# Designing a minibinder against a DUF3055 protein

Our target is a DUF3055 domain-containing protein from Alicyclobacillus cycloheptanicus.

Target sequence: MTTDSRPVPPLAAGLASAASAHVGKDETMQSDAILYDDTEQTSTRFVGYTGDHSRFDVAITTTDHFYGKKLVFVIQSGRTAIMNDDDAANLAYVMDIFNIQDEAEGAELSEFLQANL

Starting binder: NDSDVMFVSAENMPIVILLFPLQYHFWKKLEEAEAAAEGDEEREAQLEEVRDALNAVTKRHSGLLKKPGASSEEYYQVYNMFMVIADWFKQN

In silico complex, binder last:
Amino acid sequence: MTTDSRPVPPLAAGLASAASAHVGKDETMQSDAILYDDTEQTSTRFVGYTGDHSRFDVAITTTDHFYGKKLVFVIQSGRTAIMNDDDAANLAYVMDIFNIQDEAEGAELSEFLQANL
Amino acid sequence: NDSDVMFVSAENMPIVILLFPLQYHFWKKLEEAEAAAEGDEEREAQLEEVRDALNAVTKRHSGLLKKPGASSEEYYQVYNMFMVIADWFKQN
């Protein structure tokens, strides 16, 4: 006699609710515990680059957490992004992500990242 | 798997940087739980439901990454879906 035939598991119902909910505000969904805590040994490459139109200092971290993409920090922009070389080839994308207004500067960063990601 | 071009706006990049470690963490946690549950049919059935949930969250996240103009609310819904899974692991 099999008795374990539940029509809707609690997890699936909670997931569906979360998928359609909008935020109440800053009322705290507070857990007073660590939600996740992973330590990874990584490699970070710090590179200063100077081109005809730009000066960039970048940190490029290789990690398993981004499924083959790297974490790119462009210090002058104050911005960080997940990228691979194909993302970097998209000039408009690079300029938007790193808040670059000048196309010559953007092109130099795009070319640098394509060669180094 | 090949050239995974993303269309993530500058506004949404910070939440995406958060979502990937959550995704990585819970897949790793699930795989460890599945290995430990070998031979326990009830536990294996529970974990199969978690795997289905985690696949659904992962698929939704992947879809947003490829959707130009995905809203920040859509990304935060993915975050909340991960929190449902986090609560399940906390209780089980």

Every structure and binding outcome we look at is a computer prediction rather than a measurement.

## Trial 1: A10G/A53R/Q77I

We begin with A10G/A53R/Q77I. The binder's Ala10 grazes target Arg79, Asp96 and Ile97, its Ala53 rests on target Leu11, and its Gln77 hydrogen-bonds to the target backbone at Ala19 and Ala21.

Under these changes, predicted affinity holds steady, so we keep the starting design. The pose shifts, and binder Gly10 makes a backbone hydrogen bond to target Asp96, while the other new residues find no lasting partner. Perhaps the contacts around target Leu11 and Ala19 contribute little.

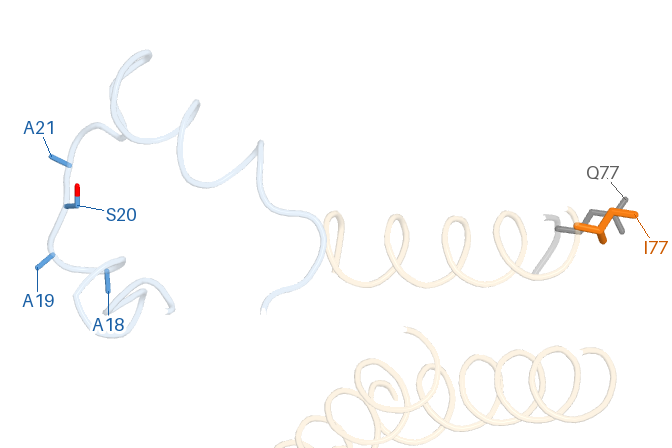
Q77I beside target Ala18, Ala19, Ser20 and Ala21, with the old side chain gray, the new one orange and target residues blue. Only one of the repeated predictions is pictured each time, with dashes for its possible hydrogen bonds; only those that persist from model to model count as bonds in the text.

## Trial 2: F26Y/E49F/V84R

Next is F26Y/E49F/V84R. Binder Phe26 brushes target Leu35, binder Glu49 skims target Pro9 and Leu11, and binder Val84 lies against target Gly14 and Leu15.

Predicted binding is preserved in this mutant, and we set it aside. The pose moves, the new tyrosine still only brushes target Leu35, and the other replacements stay clear. The binder's second helix lets go of target Leu11 and Leu15, again suggesting dispensable contacts.

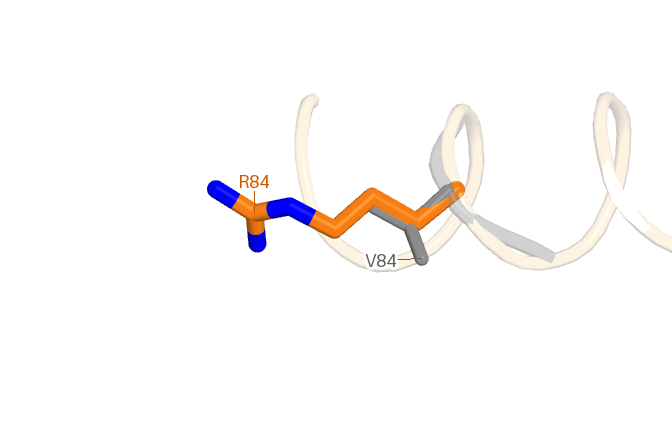
V84R, with the old binder laid onto the new pose and no target residue near enough to draw.

## Trial 3: Y24R

Y24R replaces a first-helix tyrosine that sits against target Asp64, His65 and Tyr67 and makes a backbone hydrogen bond with Tyr67.

The binder bearing Y24R is predicted to engage the target about as tightly as the running best, which stays. The arginine forms salt bridges with target Asp38 and Glu40 and hydrogen-bonds to target His65. Positive charge suits this acidic loop, but lost contacts, including binder His25's hydrogen bond to target Asp38, may offset the gain.

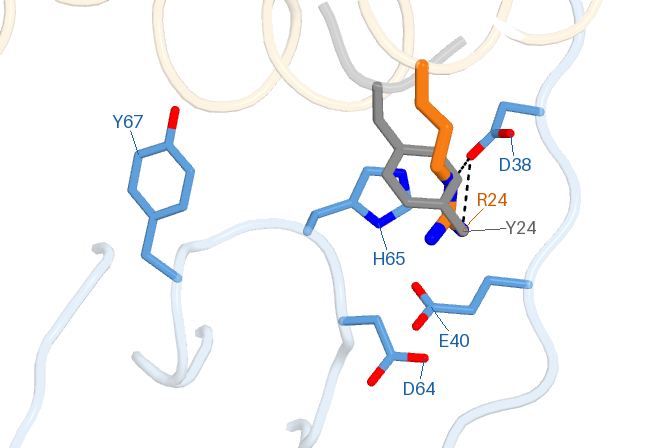
Y24R among target Asp38, Glu40, Asp64, His65 and Tyr67.

## Trial 4: M81W

M81W takes us to the binder's third helix, where Met81 nestles against target Leu15, Ala18 and Ala19.

Modelled binding after M81W is about the same, and the change is not kept. The tryptophan meets target Val8 instead, and binder Arg60 loses target Ala19. We seem to have traded one hydrophobic contact for another.

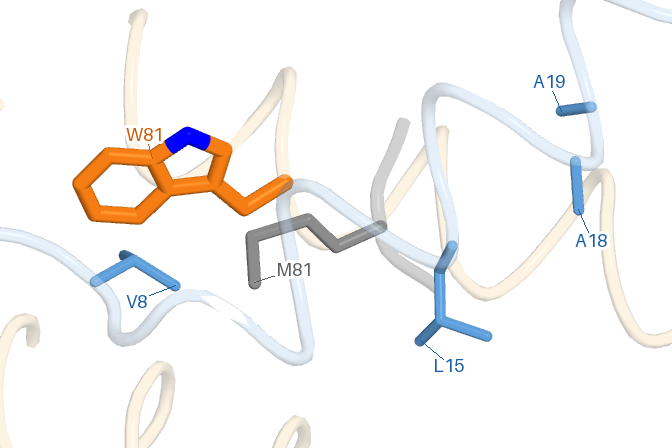
M81W with target Val8, Leu15, Ala18 and Ala19.

## Trial 5: V8W/H25F/V84W

Now consider V8W/H25F/V84W. Binder Val8 lightly touches target Tyr93 and Ile97. Binder His25 contacts target Tyr36 and hydrogen-bonds to Asp38, and binder Val84 meets target Gly14 and Leu15.

According to the prediction, this variant binds worse than the running best, so we drop it. All the new rings find target partners: Asn90 and Tyr93 for Trp8, Tyr36 through Asp38 for Phe25, and Gly14 and Ala18 for Trp84. But phenylalanine cannot keep histidine's side-chain hydrogen bond, and the binder's N-terminal loop loses backbone bonds to target Lys69 and Asp87. Either loss could matter, and we cannot single out a change.

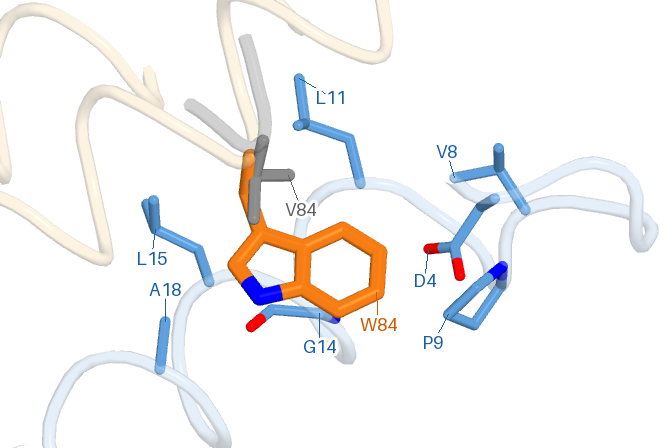
V84W with nearby target residues, including Leu11, Gly14, Leu15 and Ala18.

## Trial 6: Q23L

Q23L alters a first-helix glutamine that only just reaches target Tyr67.

If Q23L is introduced, the predicted verdict is essentially no change, and the glutamine stays. Leucine does settle against the target's Tyr67 ring, but that extra nonpolar contact apparently adds little.

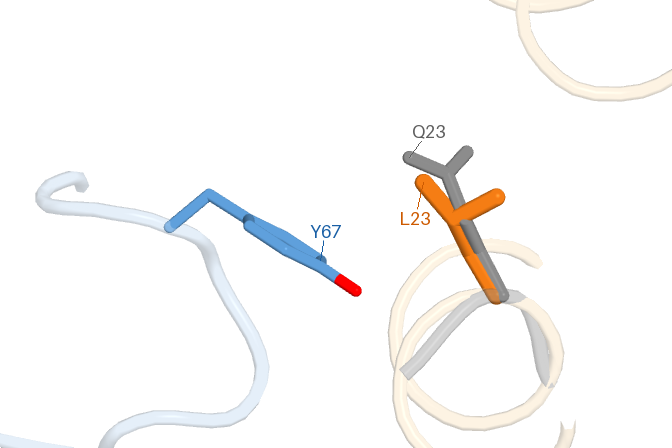
Q23L next to target Tyr67.

## Trial 7: Q23R/Y24R/M81W

Here we have Q23R/Y24R/M81W. Recall that binder Gln23 grazes target Tyr67, binder Tyr24 lies along target Asp64, His65 and Tyr67, and binder Met81 covers target Leu15, Ala18 and Ala19.

Under this combination, predicted affinity goes up sharply, and we have a new running best. The pose shifts. Binder Arg24 again pairs with target Asp38 and Glu40 and hydrogen-bonds to His65, while binder Arg23 only skims target Tyr67 and binder Trp81 has no stable partner.

Added positive charge may suit this acidic surface. But remember, Y24R and M81W were each neutral alone, and Q23R has not been isolated, so the credit goes to the combination.

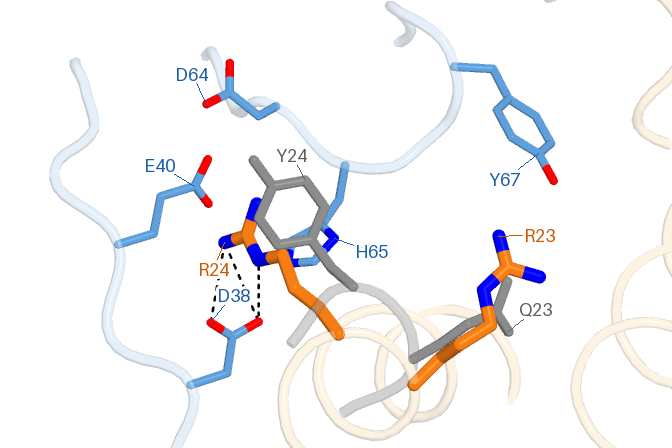
Y24R and Q23R with target Asp38, Glu40, Asp64, His65 and Tyr67.

## Trial 8: A10S

A10S adds a hydroxyl to binder Ala10, which now sits against target Asp96 and Ile97.

Predicted binding is greatly diminished in this mutant, and we keep alanine. No reliable pose emerges, so we have no new contacts to inspect. Since glycine was tolerated in an earlier combination, this spot may dislike extra size or polarity.

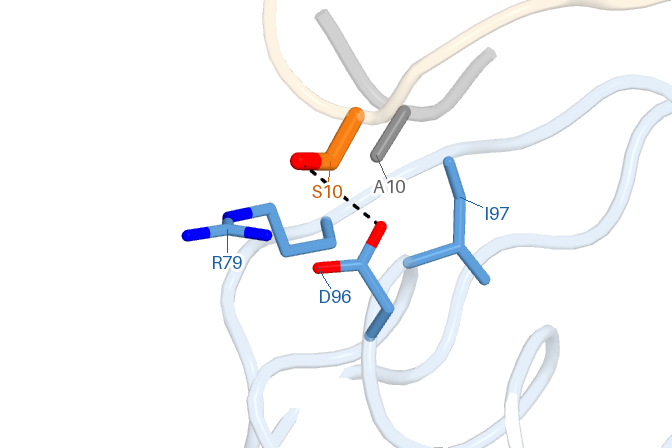
A10S with target Arg79, Asp96 and Ile97.

## Trial 9: H25D

H25D concerns binder His25, now resting on target Tyr36 and Asp37 and hydrogen-bonded to the Asp37 backbone.

The binder bearing H25D is expected to engage the target far less tightly than the running best, and we discard it. It cannot be placed with confidence. Plausibly, aspartate loses the ring's fit and is repelled by target Asp37 and Asp38.

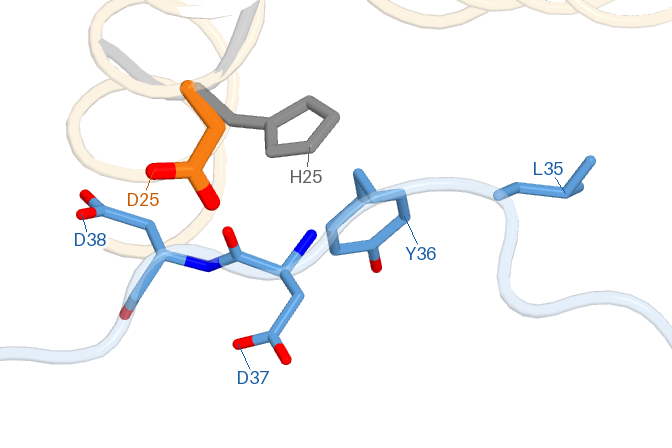
H25D laid onto the earlier design's pose, with target Leu35, Tyr36, Asp37 and Asp38.

## Trial 10: L22V

L22V shortens binder Leu22, a first-helix residue in contact with target Tyr36.

Computed binding after L22V is stronger, so this becomes the running best. Valine keeps the contact with target Tyr36, and binder Met83 now reaches target Leu35. The smaller side chain may let this stretch of the target settle more comfortably.

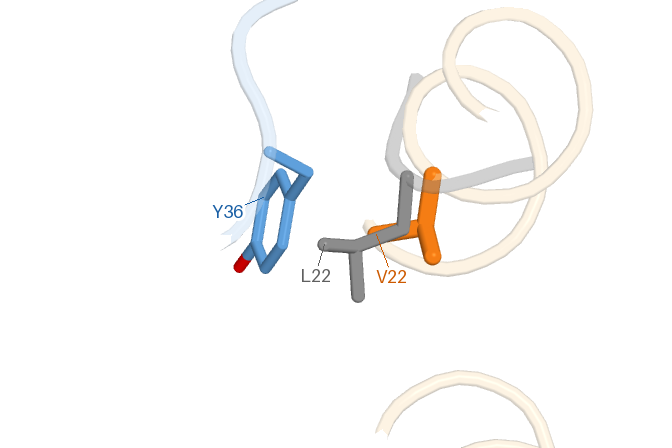
L22V against target Tyr36.

## Trial 11: R24Y/Q91L/N92W

Take R24Y/Q91L/N92W. Binder Arg24 holds target Asp38, Glu40 and His65. At the binder's C-terminus, Gln91 touches target Ala19, and Asn92 grazes target Ala18.

According to the prediction, this variant binds far worse than the running best, and we leave it behind. In a shifted pose, binder Tyr24 lies on target Asp64 and His65, binder Leu91 meets target Lys25, and binder Trp92 makes no lasting contact. The vanished salt bridges are a reasonable suspect, although the accompanying changes prevent a firm assignment.

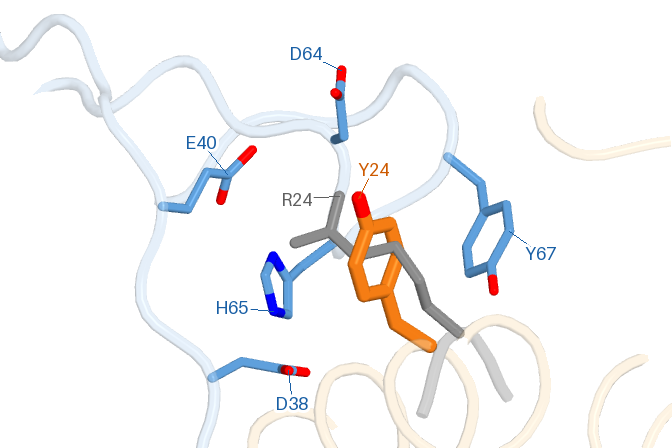
R24Y among target Asp38, Glu40, Asp64, His65 and Tyr67.

## Trial 12: D2M

D2M is in the binder's N-terminal loop, where Asp2 leans on target Tyr67.

If D2M is introduced, the predicted verdict is improvement, and we carry it forward. Methionine keeps that contact, and a flexible nonpolar chain probably suits the ring better than a carboxylate. Elsewhere, binder Met6 gains a backbone hydrogen bond to target Lys69, binder Phe7 meets target Tyr93, and binder Trp81 meets target Pro9.

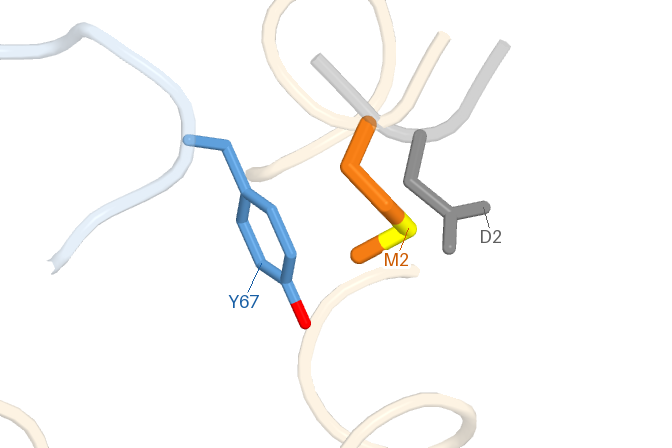
D2M beside target Tyr67.

## Trial 13: H25R

With H25R we return to binder His25, still against target Tyr36 and Asp37 and bonded to the Asp37 backbone.

Under H25R, predicted affinity goes down steeply, so histidine stays. Arginine retains those contacts and reaches target Asp38, though without a salt bridge, while binder Met6 loses target Tyr67 and Ile82. The local contacts don't explain the drop. Taken with the aspartate and phenylalanine variants, it suggests that histidine's compact, polar ring matters more than charge.

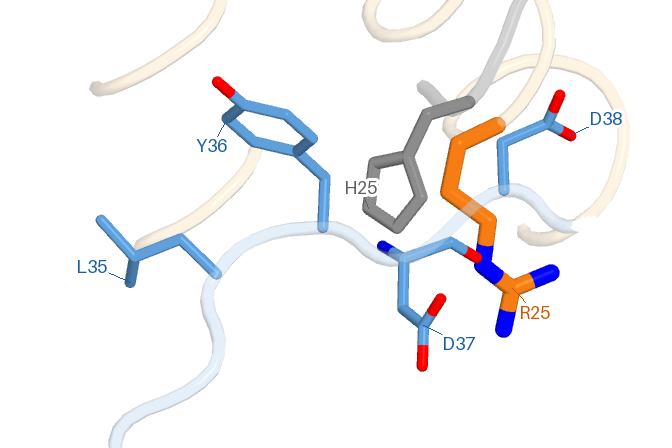
H25R with target Leu35, Tyr36, Asp37 and Asp38.

## Trial 14: L18P

L18P falls within the binder's first helix, where Leu18 presses on target Tyr36.

This mutant's predicted binding is severely diminished, and we keep leucine. No trustworthy pose appears. Proline removes the leucine's reach and a backbone hydrogen-bond donor, so it may distort the helix that supplies much of the interface.

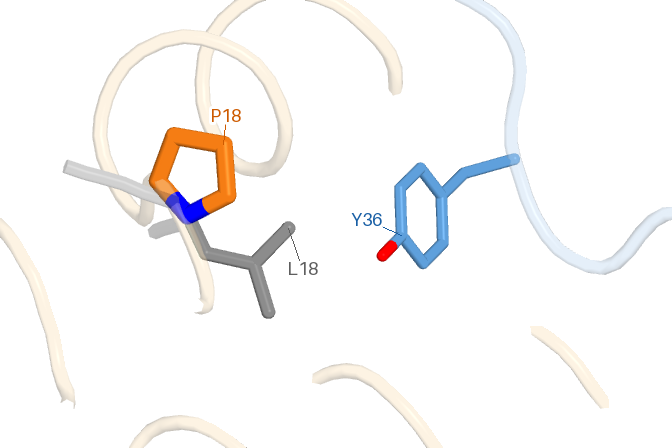
L18P laid onto the earlier design's pose, beside target Tyr36.

## Trial 15: M2P/F20R/D87H

Now we try M2P/F20R/D87H. Binder Met2 touches target Tyr67, binder Phe20 lies against target His65, Phe66 and Tyr67, and binder Asp87 has no regular partner.

The binder bearing these changes is predicted to engage the target much less tightly than the running best, and none is kept. There is no dependable pose to read. Losing phenylalanine's fit in that aromatic patch could be responsible, but so could the other changes.

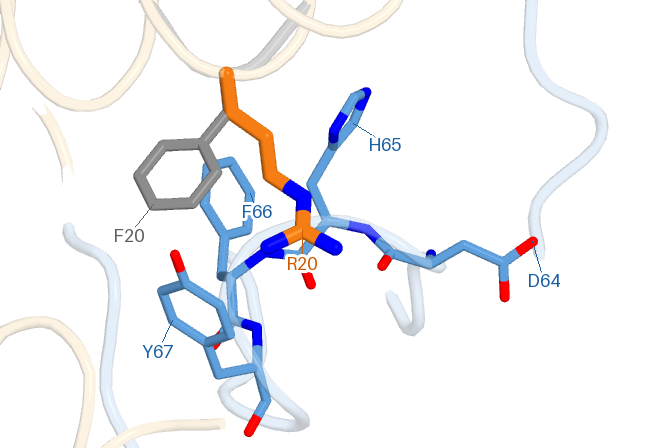
F20R laid onto the earlier design's pose, with target Asp64, His65, Phe66 and Tyr67.

## Trial 16: F20Y

F20Y adds a hydroxyl to binder Phe20, the ring lying against target His65, Phe66 and Tyr67.

Predicted binding after F20Y is much weaker, so phenylalanine stays. Tyrosine keeps those neighbors and adds target Ile82, but the pose shifts and binder Met6 loses target Tyr67. The hydroxyl may be hard to accommodate near a nonpolar side chain with no hydrogen bond to compensate.

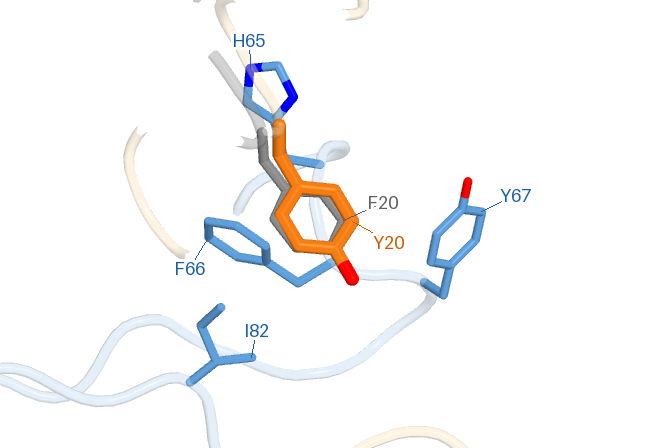
F20Y with target His65, Phe66, Tyr67 and Ile82.

## The overall best design

The best design comes from trial 12 and carries D2M/L22V/Q23R/Y24R/M81W. It has a confidently modelled interface and is predicted to bind far better than the starting design.

Final binder: NMSDVMFVSAENMPIVILLFPVRRHFWKKLEEAEAAAEGDEEREAQLEEVRDALNAVTKRHSGLLKKPGASSEEYYQVYNWFMVIADWFKQN

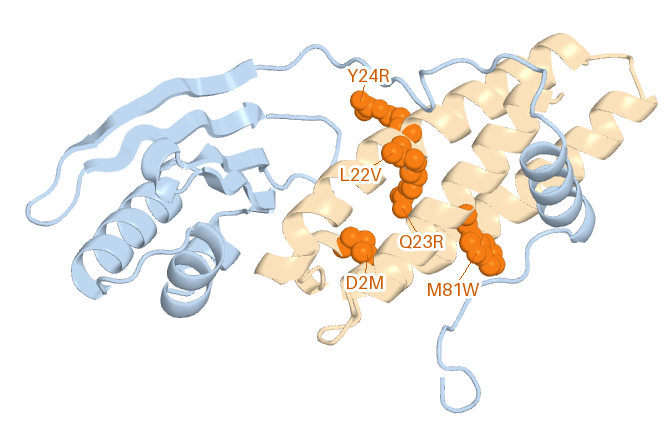
The whole final complex, with the target pale blue, the binder pale orange and side chains that differ from the start as orange spheres.

## What this target wants

The predictions favor an interface carried by the binder's first helix. They favor a small Ala10 against target Asp96 and Ile97, and Phe20 against target His65, Phe66 and Tyr67. Around target Tyr36, they favor the binder's Leu18, a compact Val22, and His25, which also bonds to the target's Asp37 backbone. Binder Met13 and Ile17 supply nonpolar contact around target Ile82, though neither was varied.

They also favor binder Arg24 facing target Asp38 and Glu40, in company with binder Arg23, which ends up hydrogen-bonded to target Tyr67, and binder Trp81. In the binder's N-terminal loop, they prefer nonpolar Met2 to aspartate beside target Tyr67. Contacts with target Leu11 through Ala19 appear more negotiable.

What should we avoid? On the binder, the predictions argue against added hydroxyls at positions 10 and 20, proline at 18, and either aspartate or arginine at 25. Here they favor a close fit of size and polarity over simply touching more of the target.